User: How does a binder cover a mostly helical surface where hydrophobic side chains lie among charged and polar ones? My target is a DUF3243 domain-containing protein from Alicyclobacillus, and my binder is a nanobody.

Target: MGVMETFENWKQFLGEHVDRAKEAGLNQDQLANIATKVGEFLASKVDPKNPEQQLLKEMWNVADDEERRAIASIMVKMADRAH

Starting nanobody: EVQLVESGGGLVQPGGSLTLSCAASGFTFDYSQMAWYRQAPGKKRELVAGILVADIAFYADSVKGRFTISRDNAKNSVYLQMNSLRAEDTAVYYCAASVLDARRGRSIRYWGQGTLVTVSS

Modelled complex:
């Protein structure tokens, strides 16, 4: 999958999902929920292709709900800077 | 070539139901964000419902509780079940896809041709 080969691709994927939700007028709590659910999709349904993606998956797997929300928030901030 | 083909529009009485379908091709559907928009005469195009990966769905307030968006990744299709239709739901309904362009770091938005829904007594 060309679109999921790099950690930059994962950040962009997450950022684009949040951006579409922002365009739909969703509030910050809803955006955070979406970011967390997209993070769960990446960690559970997308095979990691490199050490950075594998590390994120491993962190996600041991994290509780609050920690997962924080990880997703950080990734969104990283994607915004790369925007 | 990205193609989105809507179907299922028609004339229906108030309180009735319709199911809209959108068949997609030309991109990796499973990773795409899909949505339904509508445009009534004299109005701006507005979001009706969106569906993200993992079937994460969201709705405009005006249709919440009456419309349901779903996707079937095996058929590369997205659906809009519209119940309890009202005259104000009359519009051309458009399927939209946001397809990630990994080299540009952003999505490109693609639109279908639209299908007309008319709710009239």
């Amino acid at each position: 999958m060309g679109v999921m080969e790099t950690f930059e691709n994962w950040k962009q994927f997450l950022g684009e999902h949040v951006d579409r939700a922002k365009e739909a007028g969703l509030n910050q709590d809803q955006l955070a929920n979406i970011a967390t659910k997209v993070g769960e999709f990446l960690a559970s349904k997308v095979d990691p292709k490199n050490p950075e993606q594998q590390l994120l998956k491993e962190m996600w797997n041991v994290a509780d709900d609050e920690e997962r929300r924080a990880i997703a928030s950080i990734m969104v901030k990283m994607a915004d800077r790369a925007h | 070539e990205v193609q989105l083909v809507e179907s299922g529009g028609g004339l229906v009485q108030p309180g009735g139901s319709l199911t809209l379908s959108c068949a997609a091709s030309g991109f990796t559907f499973d990773y795409s964000q899909m949505a339904w928009y509508r445009q009534a005469p004299g109005k701006k195009r507005e979001l009706v419902a969106g569906i993200l990966v993992a079937d994460i769905a969201f709705y405009a307030d005006s249709v919440k509780g009456r419309f349901t968006i779903s996707r079937d990744n095996a058929k590369n299709s997205v659906y809009l079940q519209m119940n309890s239709l009202r005259a104000e739901d009359t519009a051309v309904y458009y399927c939209a896809a946001s397809v990630l362009d990994a080299r540009r770091g952003r999505s490109i938005r693609y639109w279908g041709q639209g299908t007309l829904v008319t709710v009239s007594s």

Model: It has to bury the greasy patches without leaving polar groups cut off from both water and a partner. All the structures and binding effects discussed here are computed, and none is measured. Numbering runs sequentially along each chain, with no antibody scheme.

User: What does Q33A do in CDR1?

Model: It is computed to be favorable and becomes the baseline. Glutamine rests against target H17 and R20, which alanine only grazes. Meanwhile, binder Y37 gains a hydrogen bond to target E23, and binder F58 reaches target R20 and A21. The smaller side chain may let its neighbors settle closer.

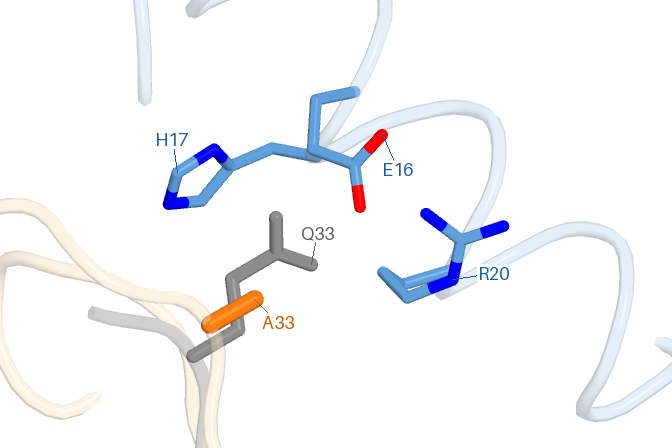
Q33A is shown with the old side chain in gray, the new one in orange, and target E16, H17 and R20 in blue. These views use one predicted model apiece and draw its polar contacts as dashes; the description keeps to bonds found in a majority of the models.

User: And R109W in CDR3?

Model: Computed binding goes down. Arginine forms a salt bridge with target E23, despite lying near the positive target R20. Tryptophan leans on R20 but gives up the bridge, and hydrogen bonds from binder Y37 to target E23 and binder S98 to target E16 also disappear.

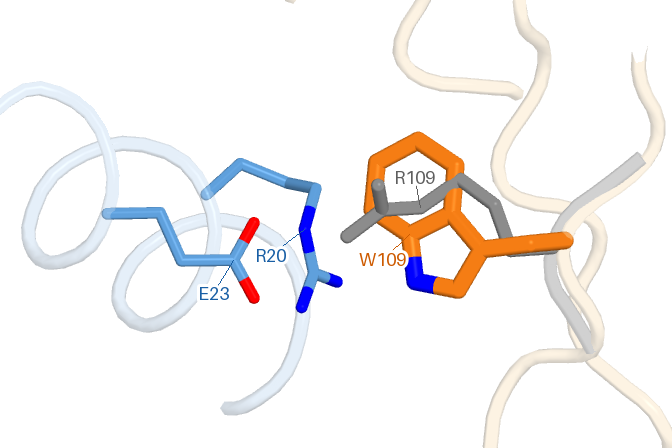
R109W is shown beside target R20 and E23.

User: What about D30E/A33R in CDR1?

Model: The pair is predicted to be very harmful. In the baseline, binder D30 has no stable contact and A33 only skims target H17 and R20, whereas the variant cannot be placed reliably at all. Arginine might crowd the site and repel R20, but this trial does not separate the substitutions.

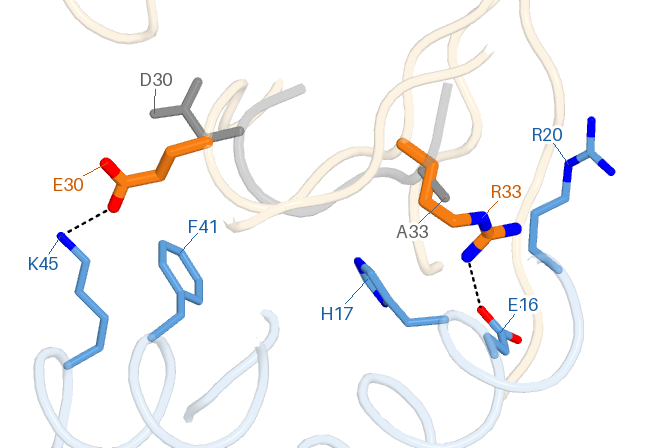
D30E/A33R is shown with target E16, H17, R20, F41 and K45.

User: How does F58W fare in CDR2?

Model: It is inferior by the score. Both rings cover target R20, A21, A24 and L26, so the extra bulk finds no new partner. Elsewhere, binder A102 meets target M1, while binder S107 loses its hydrogen bond to target E16.

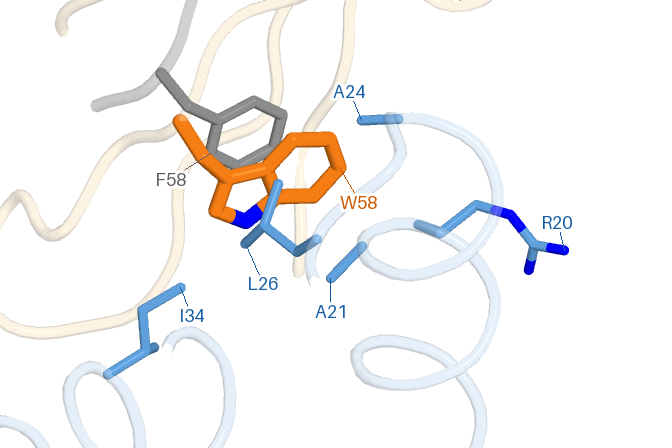
F58W is shown among target R20, A21, A24, L26 and I34.

User: What happens with Y31E in CDR1?

Model: That is expected to hurt. Tyrosine spans target V3, M4, F13 and F41, while glutamate keeps only F41, and the bond from binder S107 to target E16 is lost. A charged carboxylate is probably a poor cover for this hydrophobic patch.

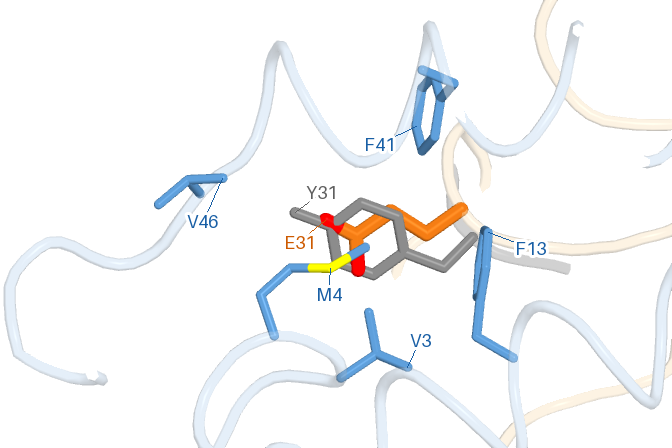
Y31E is shown with target V3, M4, F13, F41 and V46.

User: And R109Q?

Model: It is computed to be unfavorable. Glutamine avoids the like charge of target R20, but loses the bridge to target E23 and holds no lasting contact. Together with the tryptophan result, this suggests that arginine's attraction outweighs its repulsion in this baseline.

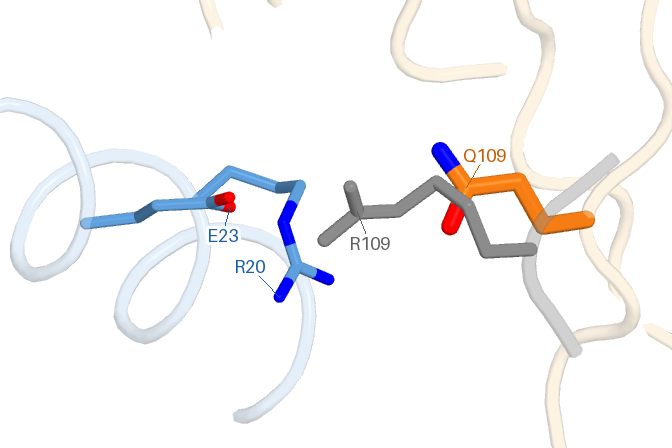
R109Q is shown near target R20 and E23.

User: What does L52N do in CDR2?

Model: Computed binding goes down sharply. Leucine lies against target H17, and with asparagine no dependable bound arrangement emerges. Nonpolar contact may be important here, though there are no new contacts to compare.

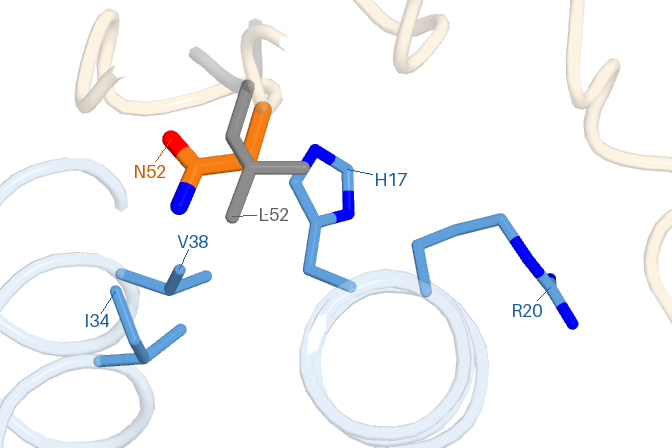
L52N is laid onto the earlier design's pose, beside target H17, R20, I34 and V38.

User: How about F58Y/A102L, across CDR2 and CDR3?

Model: The combination is predicted to be harmful. Tyrosine keeps phenylalanine's partners, target R20, A21, A24 and L26. Binder position 102 trades target V3 for G2 and N9, and binder L100 gains target Q12 and F13. These contacts do not explain the decline.

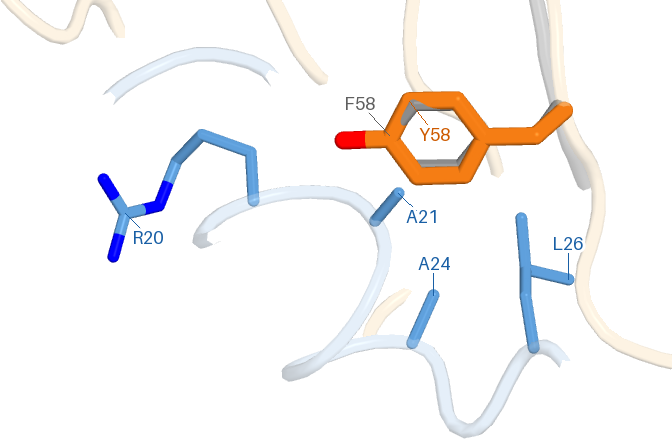
F58Y is shown with target R20, A21, A24 and L26.

User: What about L100F in CDR3?

Model: It is expected to hurt. Phenylalanine keeps leucine's contact with target V3 and adds N9 and F13, and other gains include a backbone hydrogen bond from binder S107 to target E16. However, binder Y31 leaves target V3 and M4, and binder S98 loses its bond to E16. The larger ring may gain ground at its neighbors' expense.

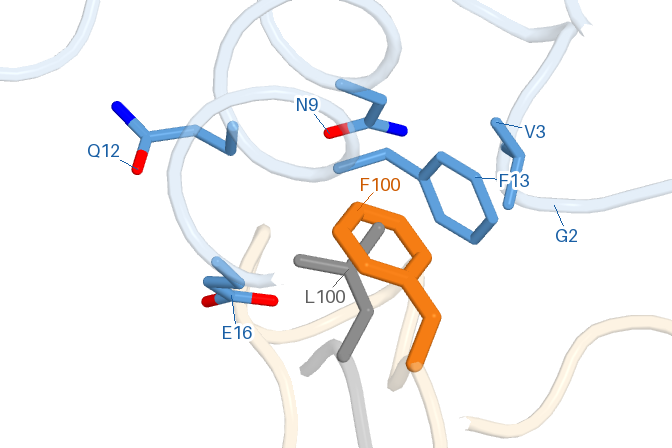
L100F is shown among target G2, V3, N9, Q12, F13 and E16.

User: And G105K in the same loop?

Model: Computed binding is essentially unchanged, so the baseline stays. Glycine brushes target Q12, and lysine only brushes E8 and Q12, forming no salt bridge. Binder L100 picks up target F13 with no evident benefit.

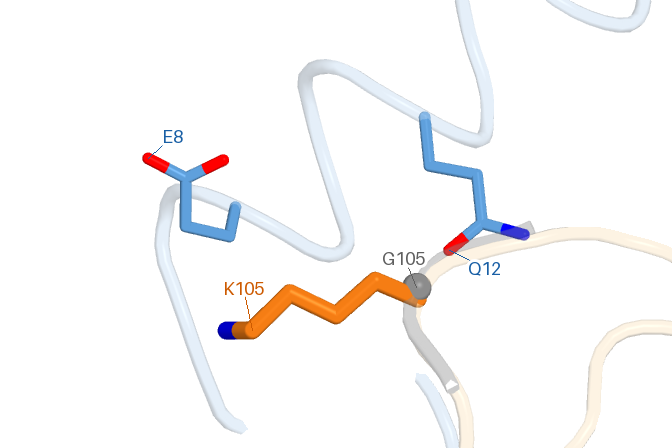
G105K is shown beside target E8 and Q12.

User: What does F58Y do alone?

Model: It is inferior by the score. The ring keeps target A21, A24 and L26 but exchanges R20 for I34. Its added hydroxyl may be awkward on this largely nonpolar patch. The earlier pair's decline therefore cannot simply be blamed on A102L.

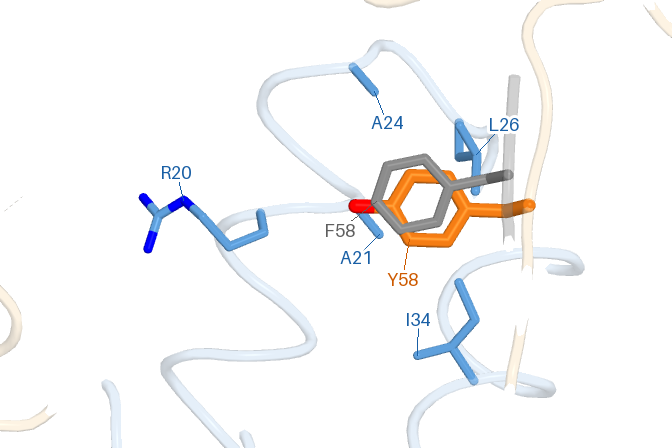
F58Y is shown with target R20, A21, A24, L26 and I34.

User: How does R103Y fare in CDR3?

Model: It is predicted to be harmless, but offers no gain and is not kept. Neither side chain engages the target consistently, which may be why such different chemistry is tolerated.

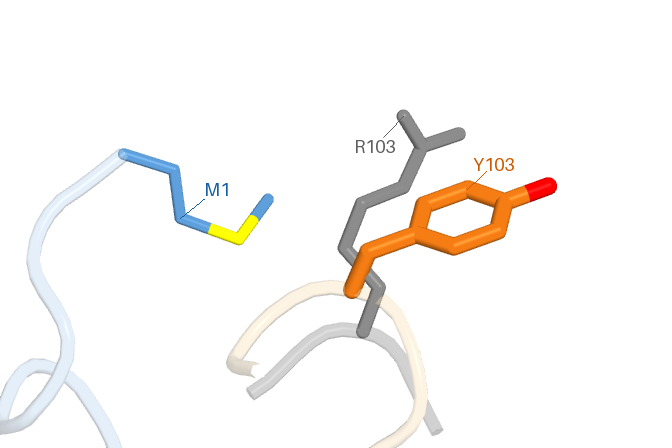
R103Y is shown with target M1.

User: And G105N?

Model: Computed binding goes up, making Q33A/G105N the baseline. Where glycine hardly reaches target Q12, asparagine rests on target E8 and hydrogen bonds to both the backbone and side chain of target N9. Its short amide, both donor and acceptor, seems well matched to that spot. Binder Y37 and L47 also settle against target E23 and binder L100 against target Q12, although binder S107 loses its bond to target E16.

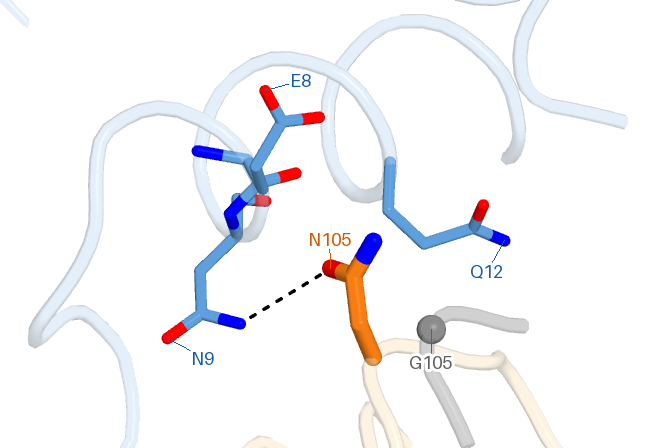
G105N is shown beside target E8, N9 and Q12.

User: What about D30E/F58L?

Model: The pair is predicted to be helpful, and both join the baseline. Binder position 30 goes from no stable contact to a glancing one with target F41. Leucine at 58 keeps target A21, A24 and L26 and releases R20, which binder L52 now contacts. A compact hydrophobic side chain may fit better than a ring, but neither substitution is tested alone.

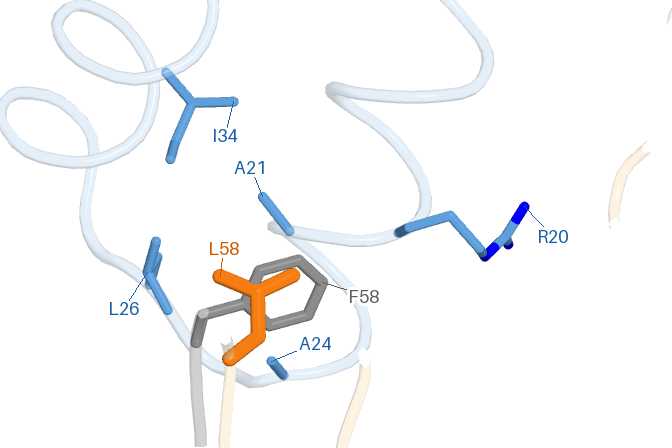
F58L is shown among target R20, A21, A24, L26 and I34.

User: What happens with N105G in this baseline?

Model: The reversal is computed to be unfavorable, so asparagine stays. Glycine gives up target E8 and the hydrogen bonds to N9, leaving a faint touch on Q12. Binder L100 also loses target Q12, and binder A102 its backbone hydrogen bond to target N9. This supports the idea that asparagine anchors the loop.

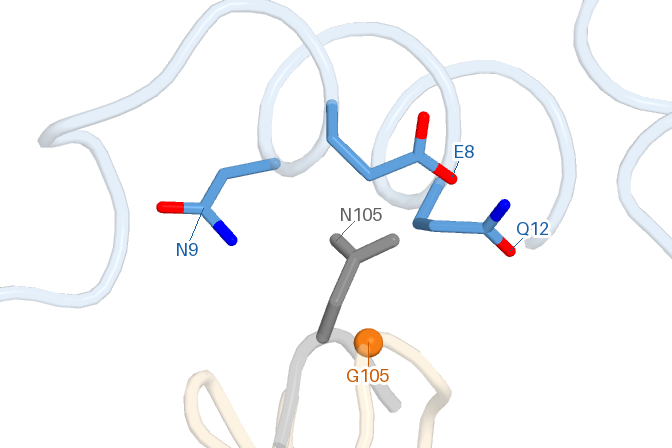
N105G is shown with target E8, N9 and Q12.

User: And A54G/L58P in CDR2?

Model: Together they are expected to hurt. Glycine loses alanine's light touch on target F41, and proline keeps target A24 and L26 but drops A21. Binder L52 shifts from target R20 to I34, which binder I56 also reaches, and binder L47 leaves target E23. Either substitution could alter the backbone's preferred shape, and their effects cannot be separated.

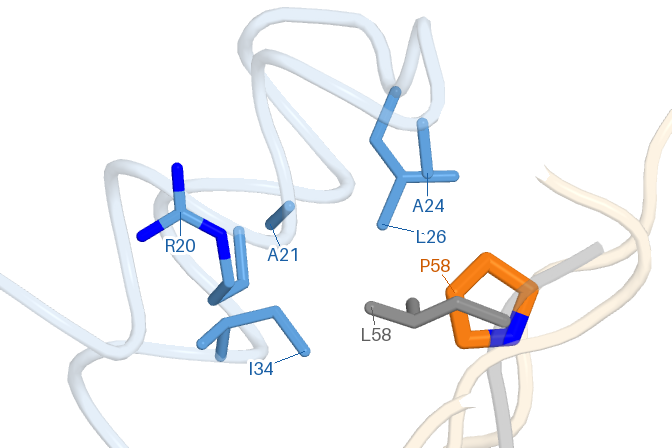
L58P is shown beside target R20, A21, A24, L26 and I34.

User: Which design comes out best overall?

Model: D30E/Q33A/F58L/G105N is far superior to the start by the score, though its predicted interface carries only moderate confidence.

Final nanobody: EVQLVESGGGLVQPGGSLTLSCAASGFTFEYSAMAWYRQAPGKKRELVAGILVADIALYADSVKGRFTISRDNAKNSVYLQMNSLRAEDTAVYYCAASVLDARRNRSIRYWGQGTLVTVSS

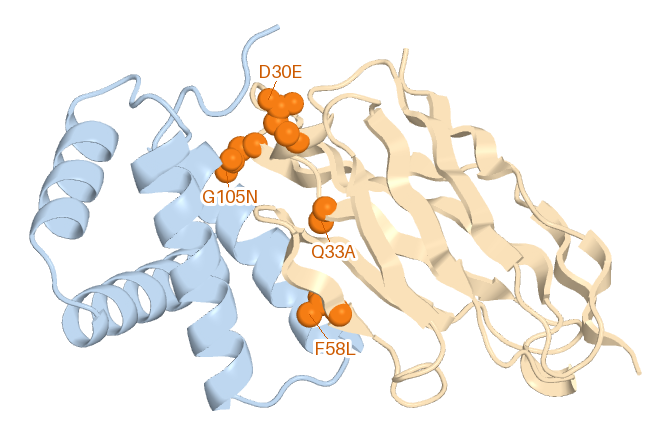
The whole final complex shows the target in pale blue and the binder in pale orange, with side chains that differ from the start as orange spheres.

User: So what does this target want from a binder?

Model: The predictions favor hydrophobic coverage from CDR1 and CDR2. That means an aromatic Y31 over target V3, M4 and F41, a nonpolar L52 against target H17, and a small alanine at 33 beside that same histidine. Leucine at 58, in the company of E30, suits target A21, A24 and L26. Binder V53 also covers target F13, H17 and F41, though no trial varies it.

On the polar side, they favor the amide of binder N105 bonding to target N9, with leucine kept nearby at 100. Binder Y37 and S98, both unvaried, supply hydrogen bonds to target E23 and E16. Arginine is preferred to tryptophan or glutamine at 109, although its salt bridge is absent from the final model.

They disfavor glutamate at 31, asparagine at 52, tyrosine or tryptophan at 58, phenylalanine at 100, and the pairs D30E/A33R and A54G/L58P. A larger side chain that touches more of this target does not necessarily improve predicted binding, so check what its neighbors lose.